Interviewer: The target is archaeal large ribosomal subunit protein eL30: MPKAKVRIEDELKILVNTGKVILGAKRTLHMLKLGKLKMVIVAKNCPSPYYEDIIETCEIANVPYIIYSGSGKALGFACKRPHVISALGIIDFGSSRLDTFIERKQEKGAE

The starting nanobody is: QVQLQESGGGLVQPGGSLRLSCAASGTVVILGKMGWYRQAPGKERELVASITSLGNTNYAESVEGRFTISRDNVKNTLYLQMNSLKPEDTAMYYCRDIFFDSWGQGTQVTVSS

Predicted starting complex, target first:
Amino acid sequence: MPKAKVRIEDELKILVNTGKVILGAKRTLHMLKLGKLKMVIVAKNCPSPYYEDIIETCEIANVPYIIYSGSGKALGFACKRPHVISALGIIDFGSSRLDTFIERKQEKGAE
Amino acid sequence: QVQLQESGGGLVQPGGSLRLSCAASGTVVILGKMGWYRQAPGKERELVASITSLGNTNYAESVEGRFTISRDNVKNTLYLQMNSLKPEDTAMYYCRDIFFDSWGQGTQVTVSS
Repeated sequence: MPKAKVRIEDELKILVNTGKVILGAKRTLHMLKLGKLKMVIVAKNCPSPYYEDIIETCEIANVPYIIYSGSGKALGFACKRPHVISALGIIDFGSSRLDTFIERKQEKGAE
Repeated sequence: QVQLQESGGGLVQPGGSLRLSCAASGTVVILGKMGWYRQAPGKERELVASITSLGNTNYAESVEGRFTISRDNVKNTLYLQMNSLKPEDTAMYYCRDIFFDSWGQGTQVTVSS
């Protein structure tokens, strides 16, 4: 279904203001292993072994993820933070439209 | 939402080859898991192959050894190399962003006897 584009940087601002997020690669991996995350965003330059471990854990747990093509510095800036964010985990999408990245046929909602 | 557009379908004789492409636009992100699906007339849409951002692949048994899925993360493009085509491979082939349920409009592959 062709739709208007989701601009991730705009949605990240909304997400951090209205949702519940885990910031940082180590904390994201921890919460991911606990099954607490609905979605993960990983910066392209997230350090090994966190990059690989987060992605593999997402695939095992069937947790949606994307790779942000900018650096962790750029991801931090998109989240309006003064520091590098190598990965983040989403607990609650808030008012962001990042929930449209979840499979609609078996929609579980962002709530 | 990512917009997906397939190309490369066509008419081919049994034993022939085709290469499908799928261009993803509308985002600057690298999609985590993508796949090719197909739907023959009167049948349900089925997974043909999938590939993750790390290059891990999965194939339907009916195409394993004949089809190769690949992706170019720089161009944000998904490919399916189809070799040794059989009449039963005739179908509409769809590109999909698996995690986020975005589909292309499809490209027809017809393997005529």

Designer: All structures and effects here come from a model's predictions of the interface, not from measurement.

Interviewer: Numbering each chain sequentially, what do Gly26Trp in CDR1 and Asp101Val in CDR3 do?

Designer: Together they are predicted to strengthen binding greatly, and this design becomes the parent sequence. Both original residues only graze the target. Trp26 hydrogen-bonds to the target's Val6 backbone and rests against its Ile8, Ile66, Leu98 and Phe101. Binder Val101 forms a backbone hydrogen bond with target Phe101 and contacts Ile102 and Glu103. Covering this largely hydrophobic surface probably helps, though the binder also shifts and neither substitution can take sole credit.

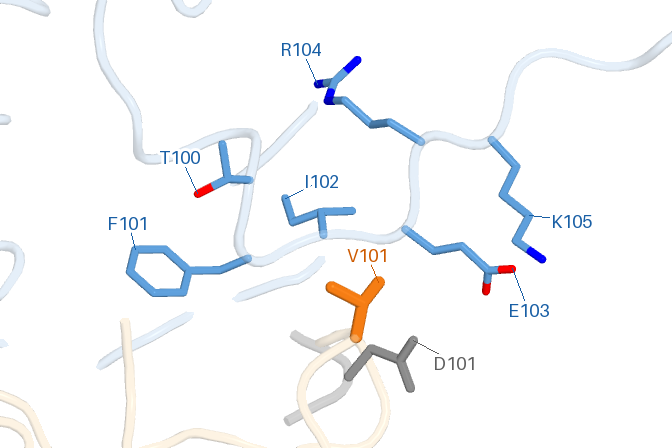
Asp101Val, with the old side chain gray, the new one orange, and target residues including Phe101, Ile102 and Glu103 blue. In every panel, a dashed line is a polar contact in that particular model; the text counts only contacts that most of the models share.

Interviewer: What about Val29Gln with Phe99Asp?

Designer: That pair is predicted to weaken binding sharply, leaving no reliable pose. In the parent sequence, Val29 touches target Ile8 and Ile66, while Phe99 lies against target Asn62, Val63 and Pro64. Polar replacements probably suit these mostly nonpolar patches poorly.

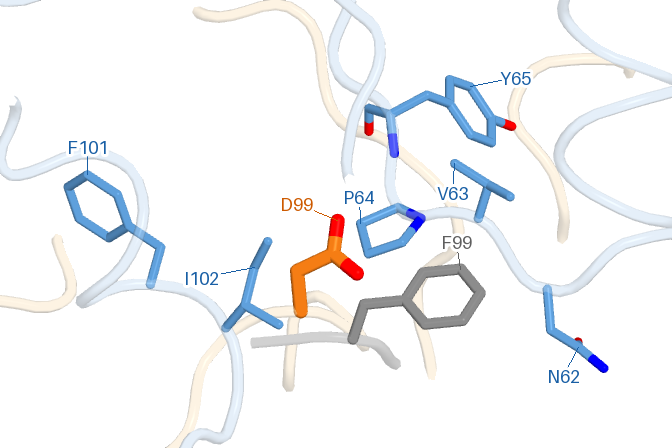
Phe99Asp overlaid on the parent pose, near target Asn62, Val63 and Pro64.

Interviewer: And Ile30Gly with Val101Asp?

Designer: Predicted binding is far weaker, with no dependable placement. Ile30 pairs its backbone with target strand residue Ile67 and leans on Ile67 and Ser69. Glycine may loosen that pairing, while aspartate returns a charge beside target Phe101 and Ile102.

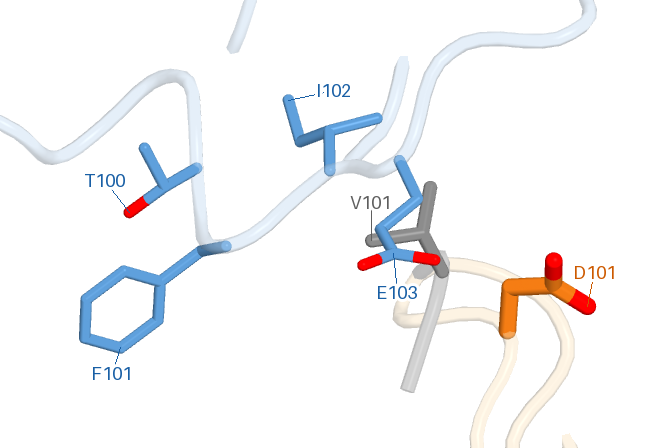
Val101Asp beside target Phe101, Ile102 and Glu103.

Interviewer: How do Thr27Ser and Ile30Tyr fare?

Designer: They are predicted to weaken binding. Binder position 27 stays peripheral, brushing target Ser69 instead of Ile8. Tyr30 keeps isoleucine's backbone bond and its contacts with target Ile67 and Ser69, so the contacts do not explain the decline.

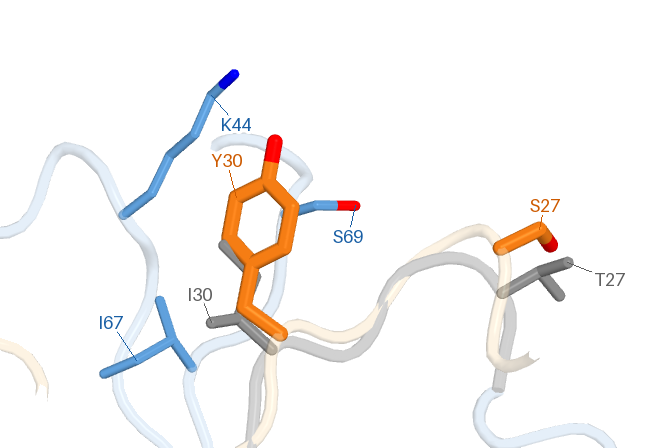
Ile30Tyr and Thr27Ser with target Lys44, Ile67 and Ser69.

Interviewer: What follows from Leu54Arg, in CDR2, with Val101Asp?

Designer: Binding is predicted to weaken substantially. Leu54 touches Ile55 on a target helix, and arginine also reaches Glu56 and Glu59. However, Asp101 loses the backbone bond to target Phe101, the binder shifts, and Trp26 loses its bond to target Val6 and contact with Leu98. Those losses may outweigh any attraction to the acidic helix.

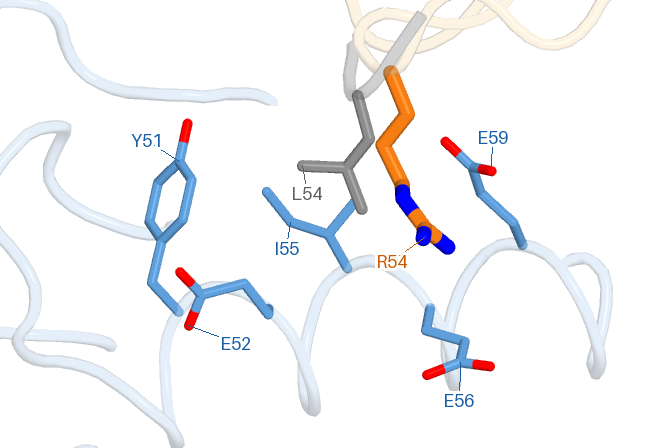
Leu54Arg beside target Ile55, Glu56 and Glu59.

Interviewer: And Val29Thr with Ile30Leu?

Designer: These are predicted to weaken binding markedly. Thr29 gives up valine's packing against target Ile8 and Ile66, and Leu30 holds no stable contact, losing the backbone bond to target Ile67. Binder Trp26 and Val28 lose contacts too, suggesting that this stretch is sensitive to small changes in polarity or branching.

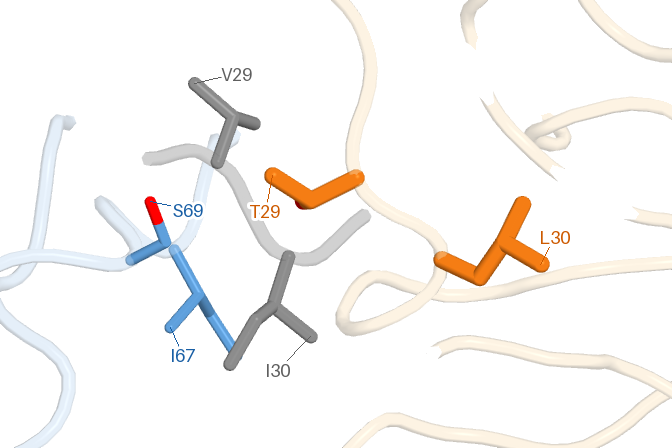
Ile30Leu and Val29Thr near target Ile67 and Ser69, with the parent overlaid on the new pose.

Interviewer: What happens with Gly32Lys and Phe100Lys?

Designer: Much weaker binding is predicted, and the pose is uncertain. Gly32 only skims target Tyr65 and Ile66, while Phe100 rests on target Phe101. The lysines bring long, charged side chains toward hydrophobic surface, which is probably costly.

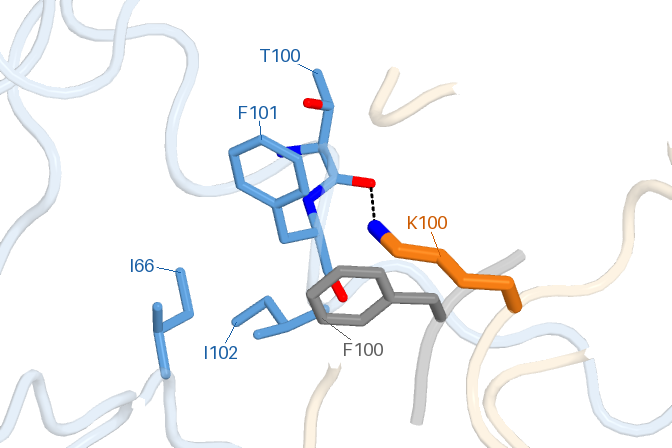
Phe100Lys near target Ile66, Phe101 and Ile102.

Interviewer: And Phe99Thr with Phe100Ala?

Designer: This design is predicted to weaken binding severely, and no trustworthy complex emerges. It removes the rings covering target Asn62 to Pro64 and Phe101, and smaller side chains presumably cannot fill that space.

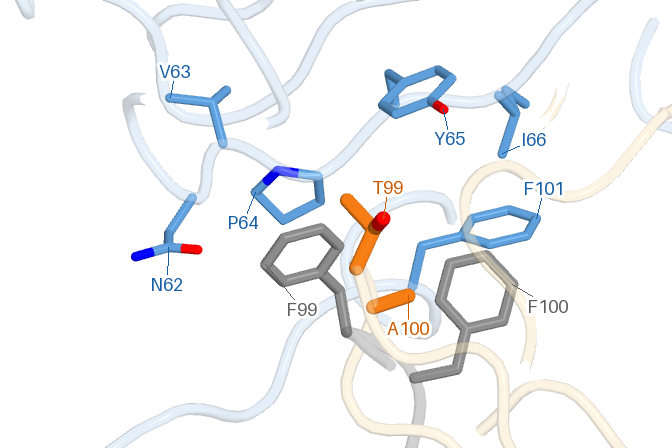
Phe99Thr and Phe100Ala with target Asn62 to Ile66 and Phe101.

Interviewer: How about Leu54Val with Phe100Met?

Designer: Expected binding falls steeply, with no settled pose. Both replacements remain hydrophobic, so the parent's contacts with target Ile55 and Phe101 may depend on leucine's reach, phenylalanine's flat ring, or both.

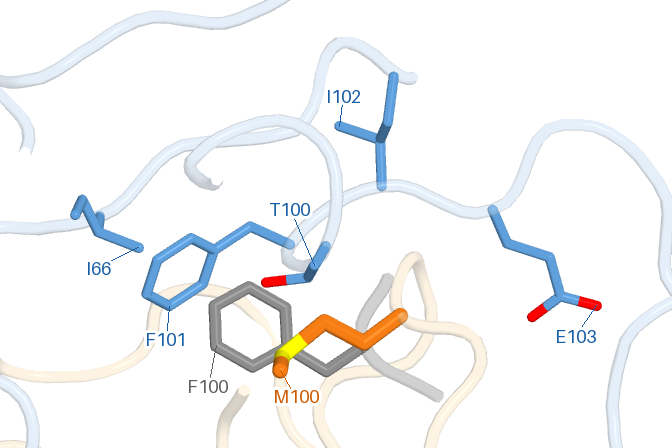
Phe100Met near target Ile66, Phe101 and Ile102.

Interviewer: What do Ile30Pro and Val101Ile do?

Designer: They are predicted to weaken binding greatly, and the binder cannot be placed reliably. Proline lacks an amide hydrogen and restricts the backbone, which could disrupt pairing with target Ile67. Isoleucine adds bulk beside target Ile102, but its own effect is unknown.

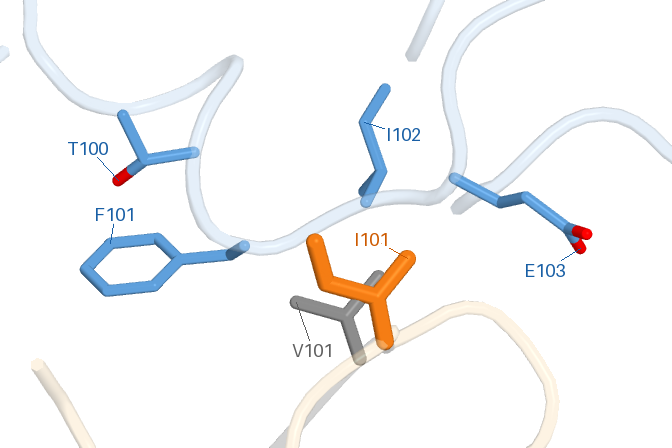
Val101Ile beside target Phe101, Ile102 and Glu103.

Interviewer: And Ile30Val with Leu54Asp?

Designer: The prediction is far weaker binding, without a clear pose. Valine offers less surface to target Ile67 and Ser69. Aspartate replaces the hydrophobic partner of target Ile55 with a charge that the helix's glutamates may repel.

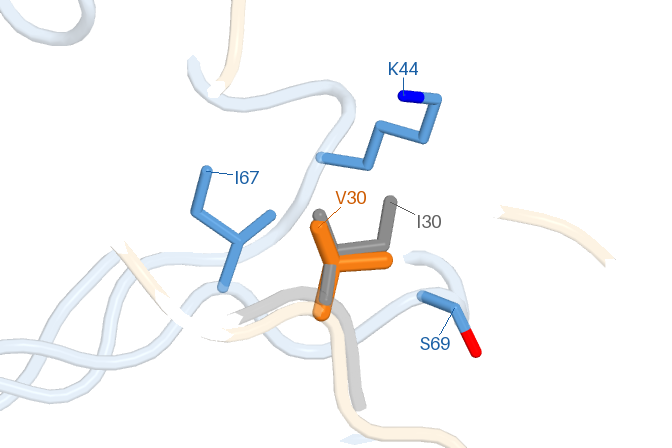
Ile30Val with target Lys44, Ile67 and Ser69.

Interviewer: What about Val28His with Lys33Arg?

Designer: This pair is predicted to strengthen binding, and the design becomes the parent sequence. His28 keeps valine's contact with target Tyr68 and backbone bonds to Ser69, while its polar ring can also reach target Glu9, adding packing and a hydrogen bond. Arg33, like the lysine, hardly meets the target. Elsewhere, binder Arg96 gains a salt bridge and Phe99 a backbone bond, both with target Glu103. Histidine's contacts offer a plausible explanation, but the substitutions are not separated.

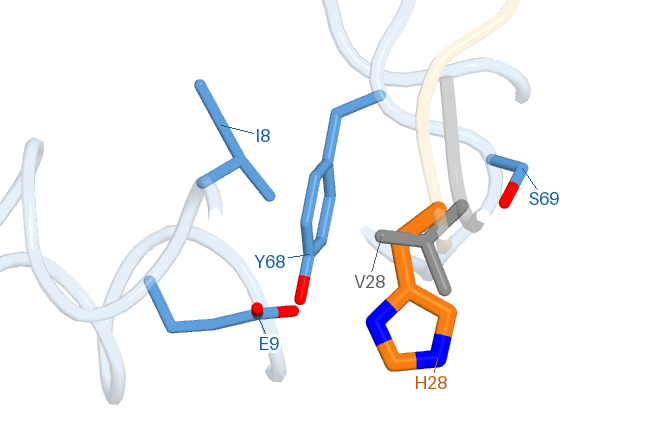
Val28His among target Ile8, Glu9, Tyr68 and Ser69.

Interviewer: From there, what do His28Val and Val101Asp do?

Designer: They are predicted to weaken binding considerably. Val28 retains the bonds to target Ser69 but loses Glu9 and Tyr68. Asp101 has no lasting contact where valine met target Phe101 to Glu103. The binder shifts, and Trp26 loses its links to target Val6, Ile8 and Leu98.

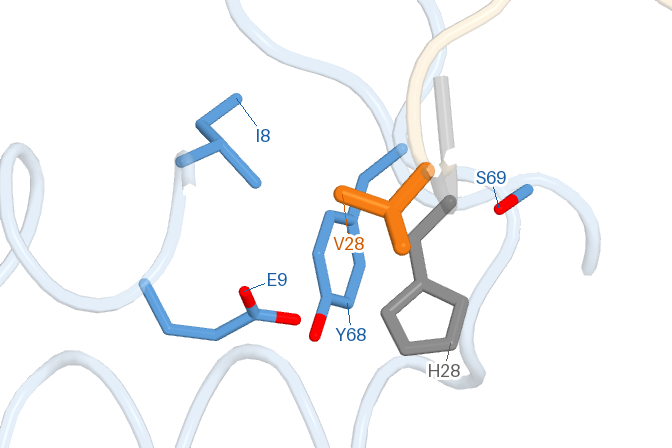
His28Val among target Ile8, Glu9, Tyr68 and Ser69.

Interviewer: And Trp26Glu with Ile98Lys?

Designer: Modelled binding weakens sharply. Glu26 merely brushes target Lys5 to Arg7, abandoning tryptophan's hydrophobic patch. Lys98 hydrogen-bonds to target Asn62, where isoleucine had no stable contact, but binder Ser53 loses its bonds to target Tyr65. The new bond apparently cannot compensate.

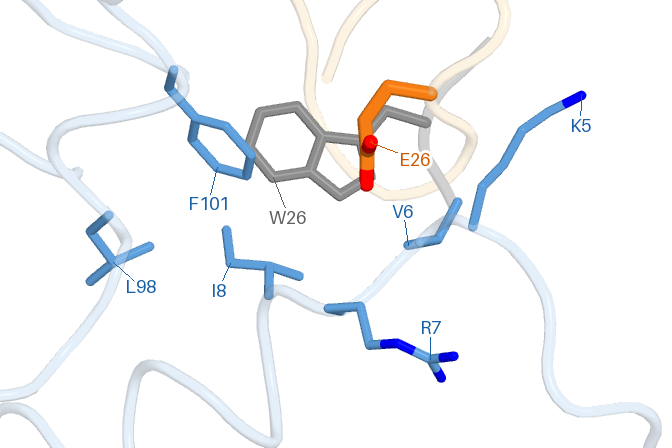
Trp26Glu near target Val6, Ile8, Leu98 and Phe101.

Interviewer: How do Ile30Thr and Phe99Arg fare?

Designer: They are predicted to weaken binding by a wide margin, leaving the pose unresolved. Threonine keeps isoleucine's branching but brings a hydroxyl toward target Ile67, and arginine puts a charge where the ring met target Val63 and Pro64. Either could spoil nonpolar packing.

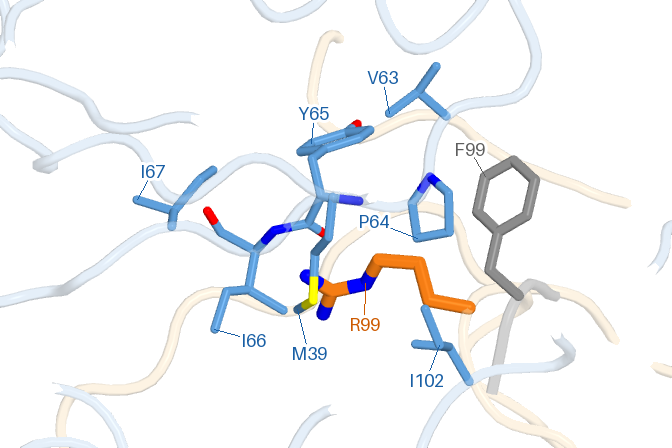
Phe99Arg overlaid on the parent pose, near target Val63, Pro64 and Tyr65.

Interviewer: What about Trp26Val with Gly32Asp?

Designer: A large loss of binding is predicted, with no credible placement. Valine cannot offer tryptophan's side-chain hydrogen bond and is probably too small to span target Ile8, Leu98 and Phe101. Aspartate adds bulk and charge where glycine skims target Tyr65.

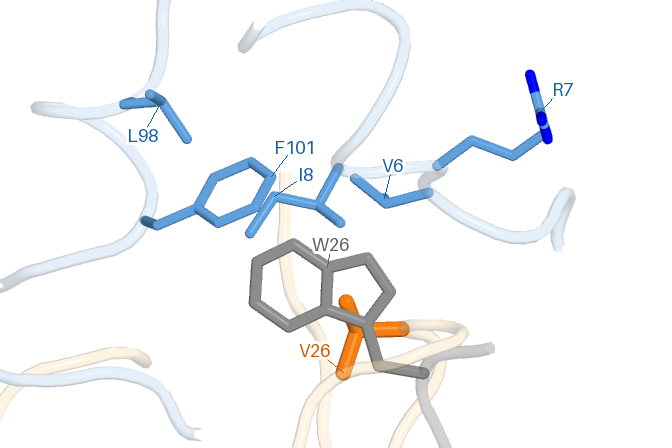
Trp26Val near target Val6, Ile8, Leu98 and Phe101.

Interviewer: And Ile30Pro with Gly32Leu?

Designer: Binding is predicted to weaken greatly, again without a reliable pose. Proline may break the backbone pairing with target Ile67, and leucine may crowd target Tyr65, where glycine needs little room.

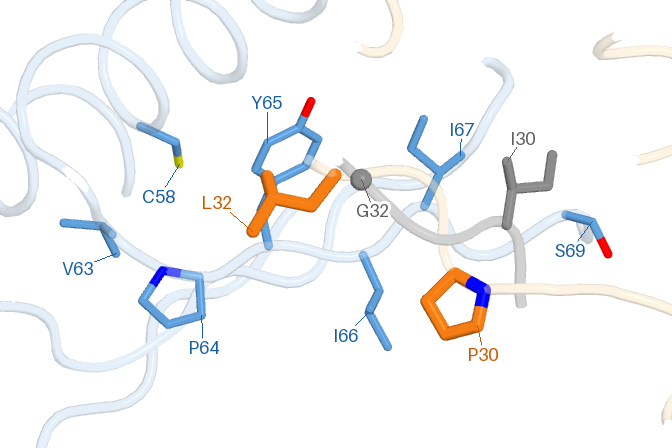
Ile30Pro and Gly32Leu overlaid on the parent pose, near target Tyr65, Ile66 and Ile67.

Interviewer: Which design comes out best overall?

Designer: The one carrying Gly26Trp, Val28His, Lys33Arg and Asp101Val, which is predicted to bind far more strongly than the start and has a confidently modelled interface: QVQLQESGGGLVQPGGSLRLSCAASWTHVILGRMGWYRQAPGKERELVASITSLGNTNYAESVEGRFTISRDNVKNTLYLQMNSLKPEDTAMYYCRDIFFVSWGQGTQVTVSS

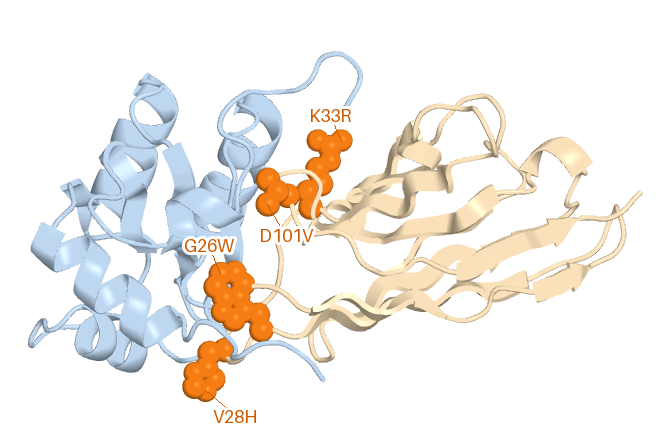
The final complex, with the target pale blue, the binder pale orange and side chains that differ from the start as orange spheres.

Interviewer: What does this target want from a binder?

Designer: The predictions favor closely fitted hydrophobic side chains supported by backbone hydrogen bonds. In CDR1, that means a large aromatic Trp26 over target Ile8, Leu98 and Phe101, and His28 reaching target Glu9 while pairing with Ser69. Branched, nonpolar Val29 and Ile30 follow the target strand at Ile66 and Ile67.

In CDR2, small, polar Ser53 bonds to target Tyr65, and Leu54 covers target Ile55. In CDR3, aromatic Phe99 and Phe100 cover the target's Pro64 and Phe101 regions, Val101 pairs with the target's Phe101 backbone, and Arg96 supplies a positive charge for target Glu103.

The predictions disfavor charge at the binder's hydrophobic positions, notably aspartate at 101, as well as shrinking its aromatic residues or replacing Ile30 or Gly32. Because the substitutions all come in pairs, these preferences for individual positions remain inferences.